The target is a response regulator from Terriglobus roseus with CheY-like receiver, AAA-type ATPase and DNA-binding domains; the sequence used may be a single domain.

Target sequence: MQFTGVRAFVVDDDVIVASTLAAILRLHGFAVRYYIDPTEALADALVDPPNLLVSDVIMPILSGIDLALQIKALCPDCKILLFSGQADTVDFVQDAQRVDANLHIMPKPMKPSMLLEVISQKLMQN

Starting nanobody, numbered sequentially: QVQLQESGGGLVQAGGSLRLSCAASGRSIIYYDMGWFRQAPGKEREFVAAIDPSGLDTKYVDSVKGRFTISRDNSKNTVYLEMNSLKPEDTAVYYCGARRAGRGDMRPLDTYDYWGQGTQVTVSS

A model of the two together, with the target as the first chain:
């Protein structure tokens, strides 16, 4: 499955998670930047927004929900995939739904093959 | 703060091979992009190769593609440069560099914050 020409941002404050996921996406044709600081991702999105954001929810300074909402304001067509560990709270979900009721948080880590399938479905759906 | 020490340089005939090592101490290299740079006499230090924390994103200067391979072993806190089909033009002091990961393009020299002292590679014709 090849996604040549699709620009993606991968954001996770765990450097191994971010860099490994970015490498996996690159193997499938994505043009990927990864970030361990979500404020750097947002600053770059202001200049050249991505087609796809893949982000952890809980991060220092700027949550993945807040990052996603701000990028969607810049580029409404950007596809968003958020994921989280086991400890996310209802408060983050409510904040996302206040601005975009369709913004979903995947509740646990996925195997890379499952993640790619979800990304493919999001990119093919309008 | 990470400290870097290169080894494995030496004198080799053209067409030969060498393997450089960069042993890190003070902190785990999992937090860093790691690079190899070289400086020939009378020239500026130039980018040779780089590798990100995952080990899967690698970059090479065009003149070494297909001949040099960068790798990392995070469990040994060490980065390697396997150099094959060496040419006299590869003669230089080779430096290992490290920078915080997640800063984009790994090639620019001025983004690297930590350096080893270098190891001499001399390729005779």
């Amino acid at each position: 499955m090849q996604f040549t020409g699709v620009r993606a941002f991968v954001v996770d404050d765990d450097v191994i998670v971010a860099s490994t996921l970015a490498a996996i996406l690159r193997l499938h044709g994505f043009a990927v930047r990864y970030y361990i600081d979500p404020t750097e991702a947002l600053a770059d999105a202001l200049v050249d927004p991505p087609n796809l954001l893949v982000s952890d929810v809980i991060m220092p300074i700027l949550s993945g929900i807040d990052l996603a909402l701000q990028i969607k304001a810049l580029c409404p067509d950007c596809k968003i995939l958020l994921f989280s560990g086991q400890a996310d709270t209802v408060d983050f979900v409510q904040d996302a739904q206040r601005v975009d009721a369709n913004l979903h948080i995947m509740p646990k880590p996925m195997k890379p093959s499952m993640l790619l399938e979800v990304i493919s479905q999001k990119l093919m759906q309008n | 703060q990470v400290q870097l020490q290169e080894s494995g340089g030496g004198l080799v005939q053209a067409g030969g091979s060498l393997r450089l090592s960069c042993a890190a101490s003070g902190r785990s290299i999992i937090y860093y992009d790691m690079g190899w740079f070289r400086q020939a006499p009378g020239k500026e230090r130039e980018f040779v190769a780089a590798i990100d924390p995952s080990g899967l994103d690698t970059k090479y200067v065009d003149s070494v593609k297909g001949r040099f391979t960068i790798s990392r072993d995070n469990s040994k806190n060490t980065v390697y440069l396997e150099m094959n089909s060496l040419k006299p033009e590869d003669t230089a002091v080779y430096y290992c560099g490290a920078r915080r990961a997640g800063r984009g393009d790994m090639r620019p020299l001025d983004t690297y914050d930590y350096w080893g002292q270098g190891t001499q590679v001399t390729v005779s014709s």

All structures and affinity changes here are computed, with no experimental measurement behind them.

D52F, in the binder's CDR2, decreases predicted affinity relative to the starting baseline. An aromatic ring replaces a small acid, but neither version settles into a reliable position on the target, so contacts cannot explain the drop.

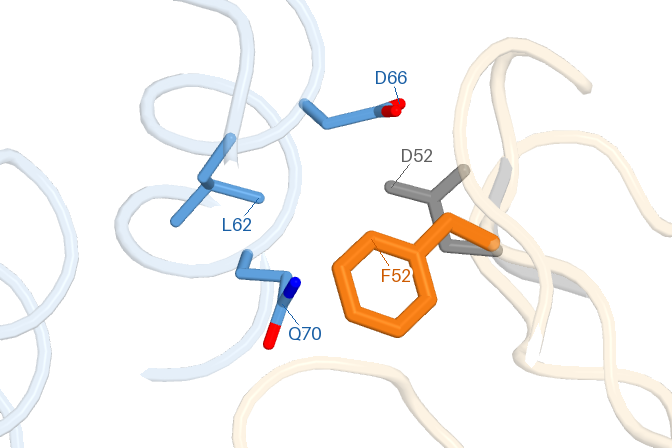
D52F near target L62, D66 and Q70, with the old binder overlaid on the new pose, the old side chain gray, the new one orange and target residues blue. Here and below, any dashes link polar atoms that lie close in one sampled model; only those that persist from model to model count as bonds in the text.

Next door, P53R also lowers predicted affinity. The mutation trades a rigid proline for a long, positive side chain, and the binding geometry remains unresolved.

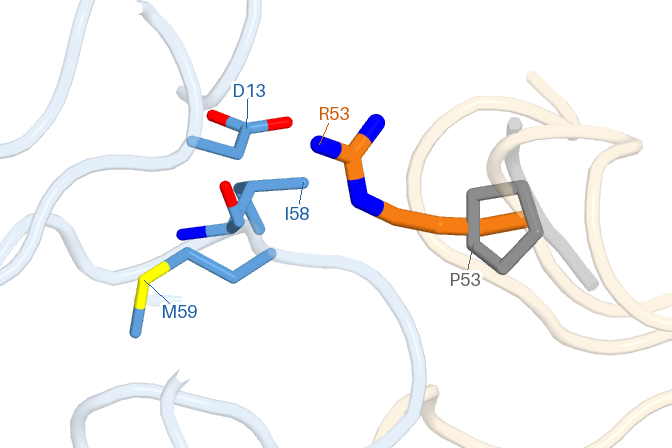
P53R beside target D13, I58 and M59, with the old binder superimposed on the new pose.

With P53L, predicted affinity again decreases, and placement is still uncertain. Since an uncharged replacement also loses ground, proline's shape or its restraint on the loop may be what counts.

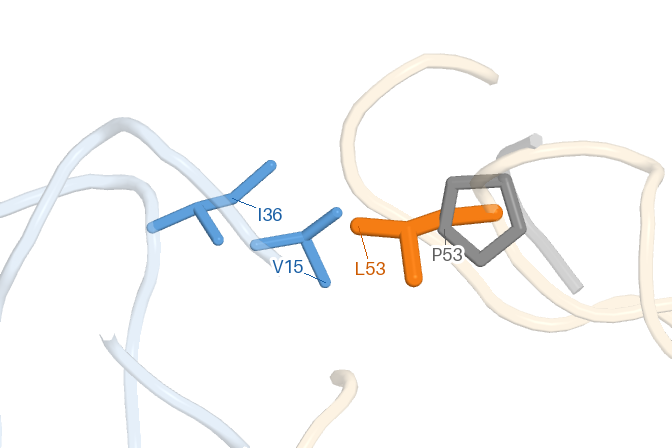
P53L with target V15 and I36, the old binder aligned to the new pose.

Y31L/P53R decreases predicted affinity. This mutant adds the removal of a CDR1 aromatic ring to a mutation already unfavorable alone. It has no dependable pose, and the effect of Y31L is unclear.

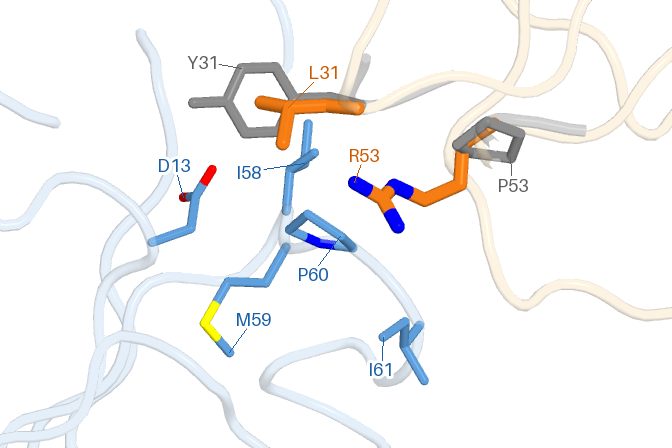
Y31L/P53R near target D13 and I58 through I61, with the old binder overlaid on the new pose.

Predicted affinity falls with S54Y/R103K, which enlarges a CDR2 side chain and exchanges one positive residue for another in CDR3. The complex is too uncertain for contacts to separate the two effects.

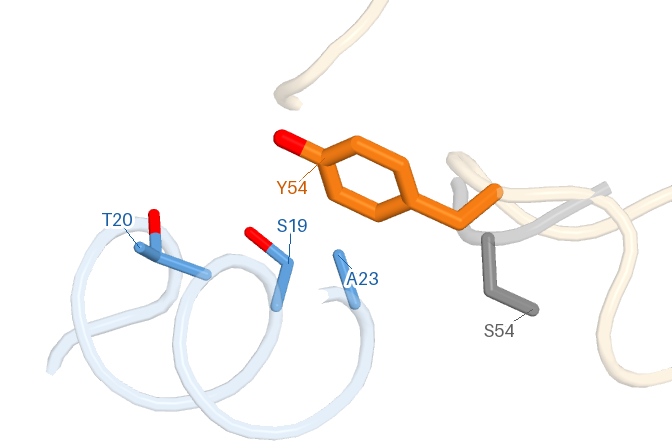
S54Y beside target S19, T20 and A23, with the old binder superimposed on the new pose.

I30H/R100N brings another decrease in predicted affinity. CDR1 loses an aliphatic side chain and CDR3 a positive charge, but no trustworthy interface emerges to show which matters.

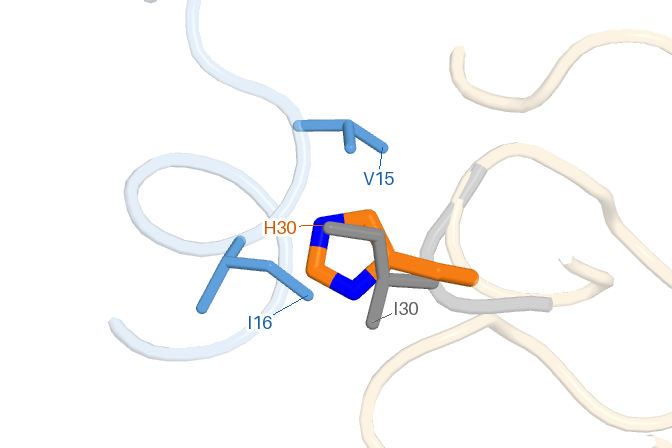
I30H with target V15 and I16.

R103K alone increases predicted affinity and becomes the baseline. The binder now has a well-defined pose, in which K103 forms a salt bridge with target E40. Arginine could also pair with glutamate, so charge alone does not explain the gain. The result also implicates S54Y in the decrease for the earlier S54Y/R103K mutant.

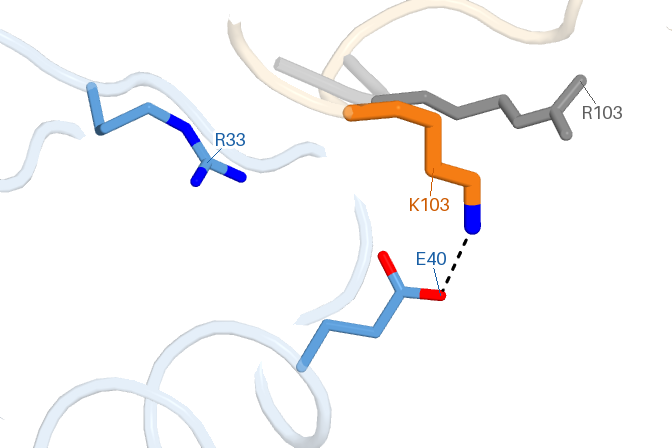
R103K with target R33 and E40.

On this baseline, P53Y sharply decreases predicted affinity. Binder P53 rests against V15 on a target helix, and with tyrosine the defined pose disappears. Arginine, leucine and tyrosine are all larger and less constrained than proline, suggesting that this position needs a compact, rigid residue.

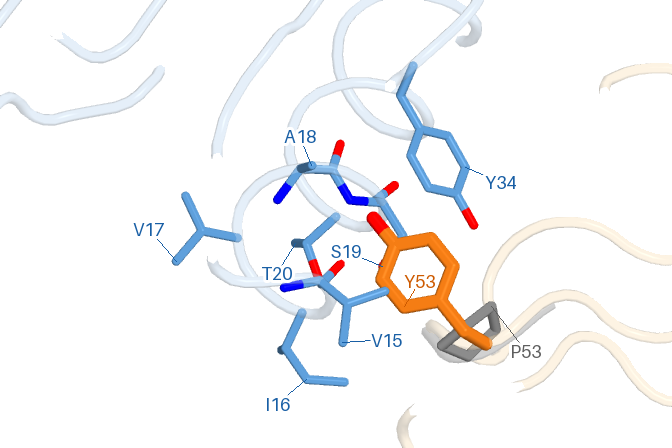
The P53Y mutant laid onto the earlier pose, beside target V15 through T20 and Y34.

K103G leaves predicted affinity essentially unchanged, so K103 stays. The salt bridge to target E40 goes, and glycine only grazes target R33. Meanwhile binder I30 gains contact with target V15 and I16, and binder P53 with target S19. This packing may offset the lost bridge, or the earlier gain may have come mostly from removing arginine.

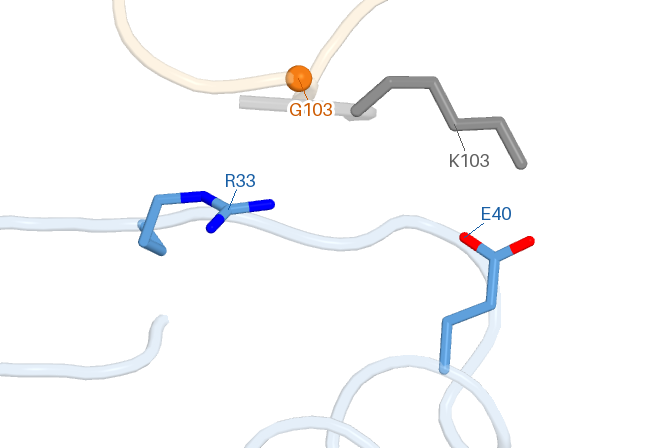
K103G with target R33 and E40.

S54N produces a large decrease in predicted affinity. Binder S54 lies against target S19, whereas the asparagine mutant cannot be placed reliably. Together with S54Y, this suggests there is little room beside the helix, even for another polar residue.

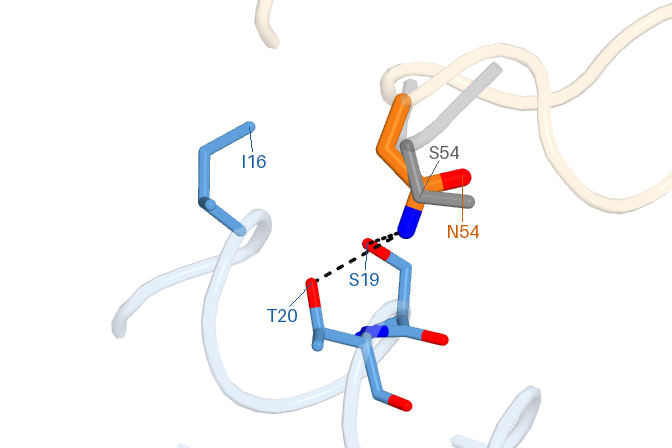
S54N beside target I16, S19 and T20.

Predicted affinity also drops steeply with D52Q. Binder D52 makes only glancing contact with target S19 and Y34, yet the pose is no longer defined once glutamine replaces it. Those contacts explain little; the aspartate may instead help shape CDR2.

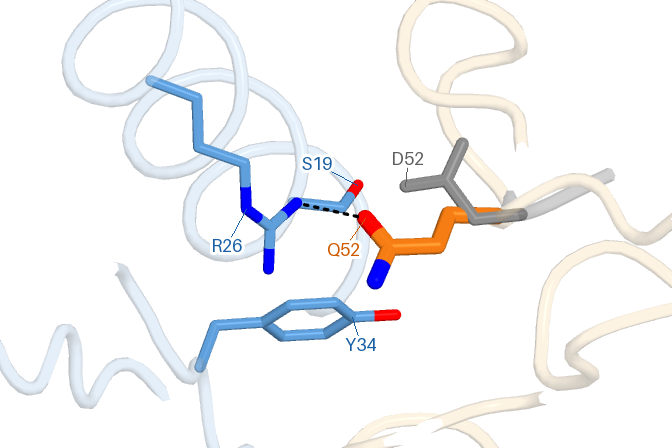
D52Q with target S19, R26 and Y34.

D57Q, further along CDR2, decreases predicted affinity. Binder D57 forms a salt bridge with target R26, which a neutral amide cannot reproduce. The mutant's placement becomes uncertain, consistent with this charge pair anchoring the loop.

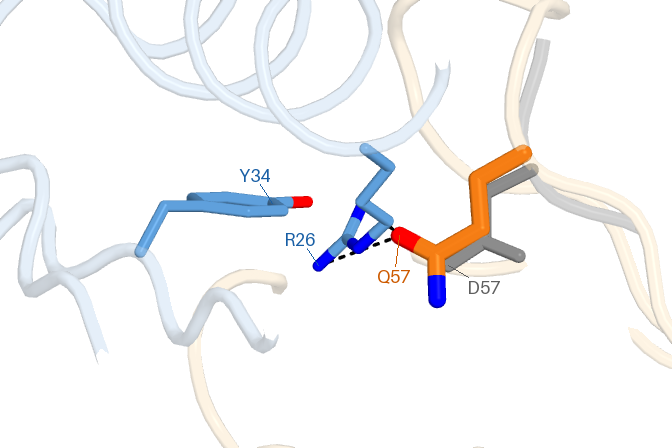
D57Q with target R26 and Y34.

R99Q, in CDR3, increases predicted affinity and is carried forward with R103K. Neither arginine nor glutamine at this position holds a steady contact with the target, so the effect is probably indirect. Binder I30 gains packing against target V15 and I16, and binder Y31 against V15, while the bridge from binder K103 to target E40 is lost. Covering these hydrophobic side chains appears to be worth more than that bridge.

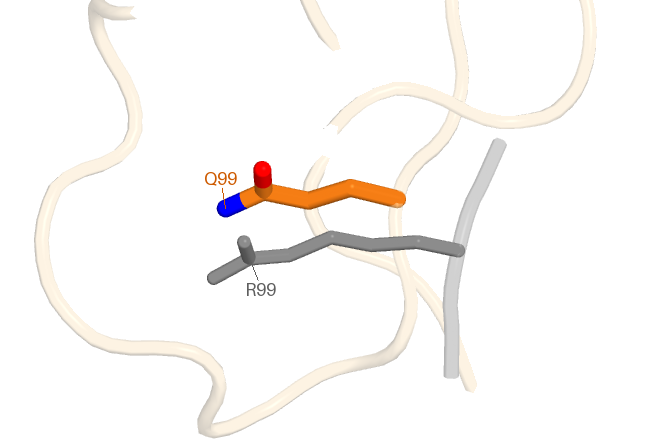
R99Q, with no target residue close enough to be drawn.

The conservative mutation S54T lowers predicted affinity. In the baseline, binder S54 touches target S19 and T20 and makes a backbone hydrogen bond to S19. Threonine sits against target V15 and I16 instead, and the pose shifts. Binder I30, Y31 and P53 lose their contacts with target I16, V15 and S19, respectively. Binder Y31 now meets target I36, and binder R100 lies against target E40 but also near the like-charged R33. Even one extra methyl group seems too much for the serine's site.

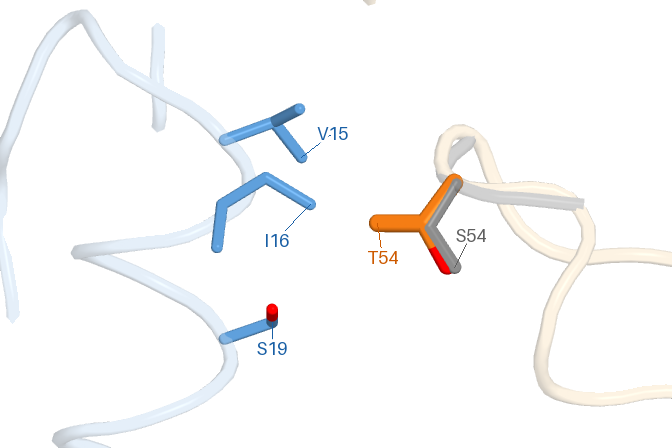
S54T with target V15, I16 and S19, the old binder overlaid on the new pose.

Y32F/A101P gives a large increase in predicted affinity and becomes the new baseline. Position 32, in CDR1, has no stable target contact with or without its hydroxyl. In CDR3, A101 only brushes target V15 and Y34, whereas P101 packs against Y34 and I36. Binder D33 gains a hydrogen bond and packing with target Y34, and binder P53 reaches the same tyrosine. Binder L56 leaves target A23, and a hydrogen bond from the binder's G102 backbone to Y34 is lost. Proline plausibly supplies both nonpolar surface and a stiffer loop, but neither mutation is tested alone, so the credit belongs to the pair.

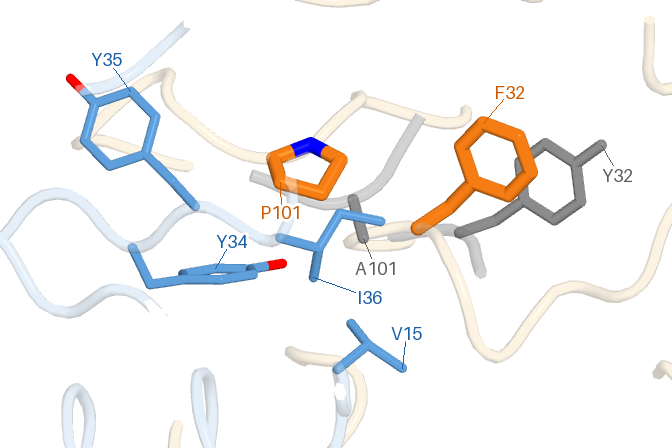
Y32F/A101P with target V15, Y34, Y35 and I36.

With G104S, in CDR3, predicted affinity decreases greatly. Binder G104 skims target R26, V32 and R33, and serine keeps only a faint contact with R33. Binder D33 and P53 both lose their hold on target Y34. The L56 contact with target A23 and the G102 hydrogen bond return, and P101 gains contact with target V15, but these apparently do not compensate.

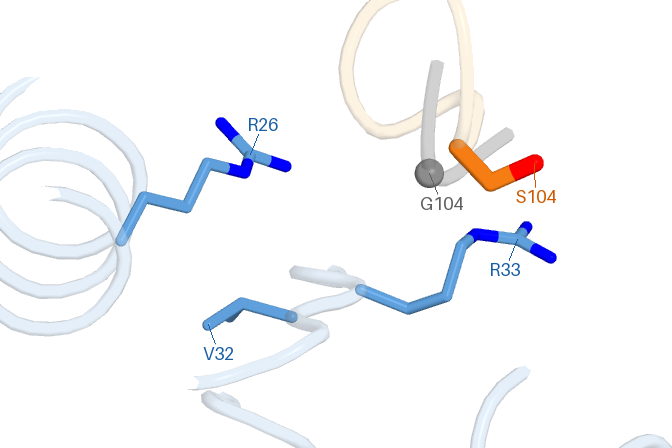
G104S with target R26, V32 and R33.

G104M likewise causes a large decrease in predicted affinity. Methionine finds no lasting target contact, and binder D33 and P53 again let go of target Y34. Binder L56 and P101 gain contacts with target A23 and V15, respectively, and binder D105 forms a salt bridge with target R33. Since a small polar and a long nonpolar side chain cost the same contacts, the loop probably needs glycine's backbone freedom or its close approach to the target strand.

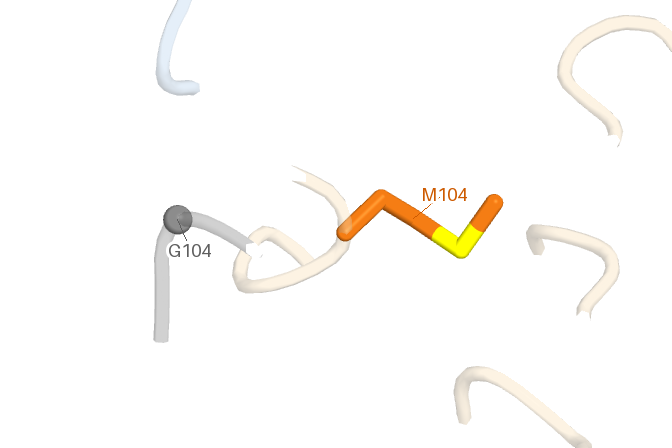
G104M with the old binder overlaid on the new pose and no target residue near enough to draw.

I30Y/D52S decreases predicted affinity. Binder Y30 covers target V15 and I16 as isoleucine does, S52 loses the aspartate's light contacts with target S19 and A23, and binder Y31 gains contact with target I36. These modest changes do not clearly explain the drop. The other replacements of D52 make it a suspect, but I30Y could also contribute.

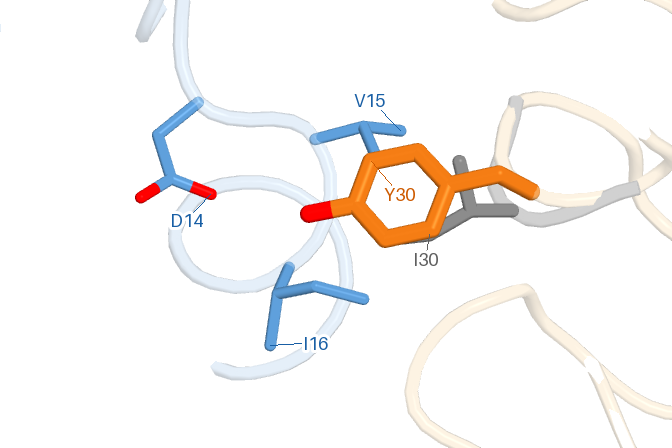
I30Y beside target D14, V15 and I16.

The best design overall is Y32F/R99Q/A101P/R103K, with a confidently modelled interface and far higher predicted affinity than the start.

Final sequence: QVQLQESGGGLVQAGGSLRLSCAASGRSIIYFDMGWFRQAPGKEREFVAAIDPSGLDTKYVDSVKGRFTISRDNSKNTVYLEMNSLKPEDTAVYYCGAQRPGKGDMRPLDTYDYWGQGTQVTVSS

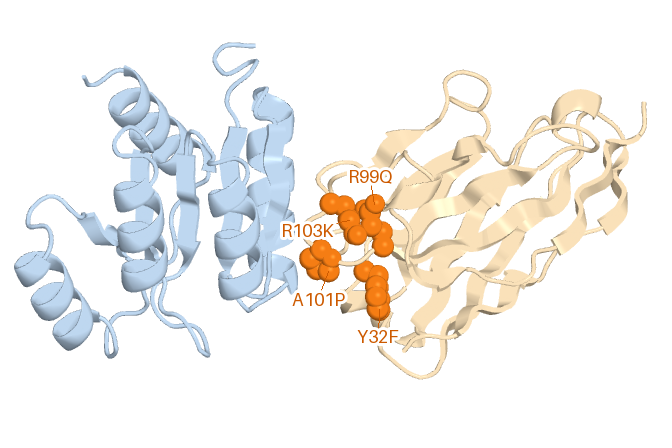
The whole final complex, with the target pale blue, the binder pale orange and the side chains that differ from the start as orange spheres.

The predictions favor a binder that covers the target helix from V15 to R26 and the neighboring strand around Y34. Target V15 and I16 suit hydrophobic side chains, with binder I30 on both and Y31 on V15. Target S19 and T20 suit a small residue, binder S54, backed by L56 on T20. Target Y34 is the hub: binder P53 and P101 pack against it, P101 also covers I36, and binder D33 supplies a hydrogen bond. Binder G102 makes a backbone hydrogen bond to target R33 and a backbone-to-backbone bond with Y34, distinct from the one lost earlier. Complementary charges complete the interface, with binder D57 paired to target R26 and binder R100 to target E40.

Away from these main contacts, the predictions favor binder D52, F32 alongside P101, glutamine over arginine at 99, lysine or glycine at 103, and glycine at 104. They disfavor larger residues at 53 or 54, neutralizing D57, adding a side chain at 104, and gaining peripheral contacts at the expense of those around target Y34.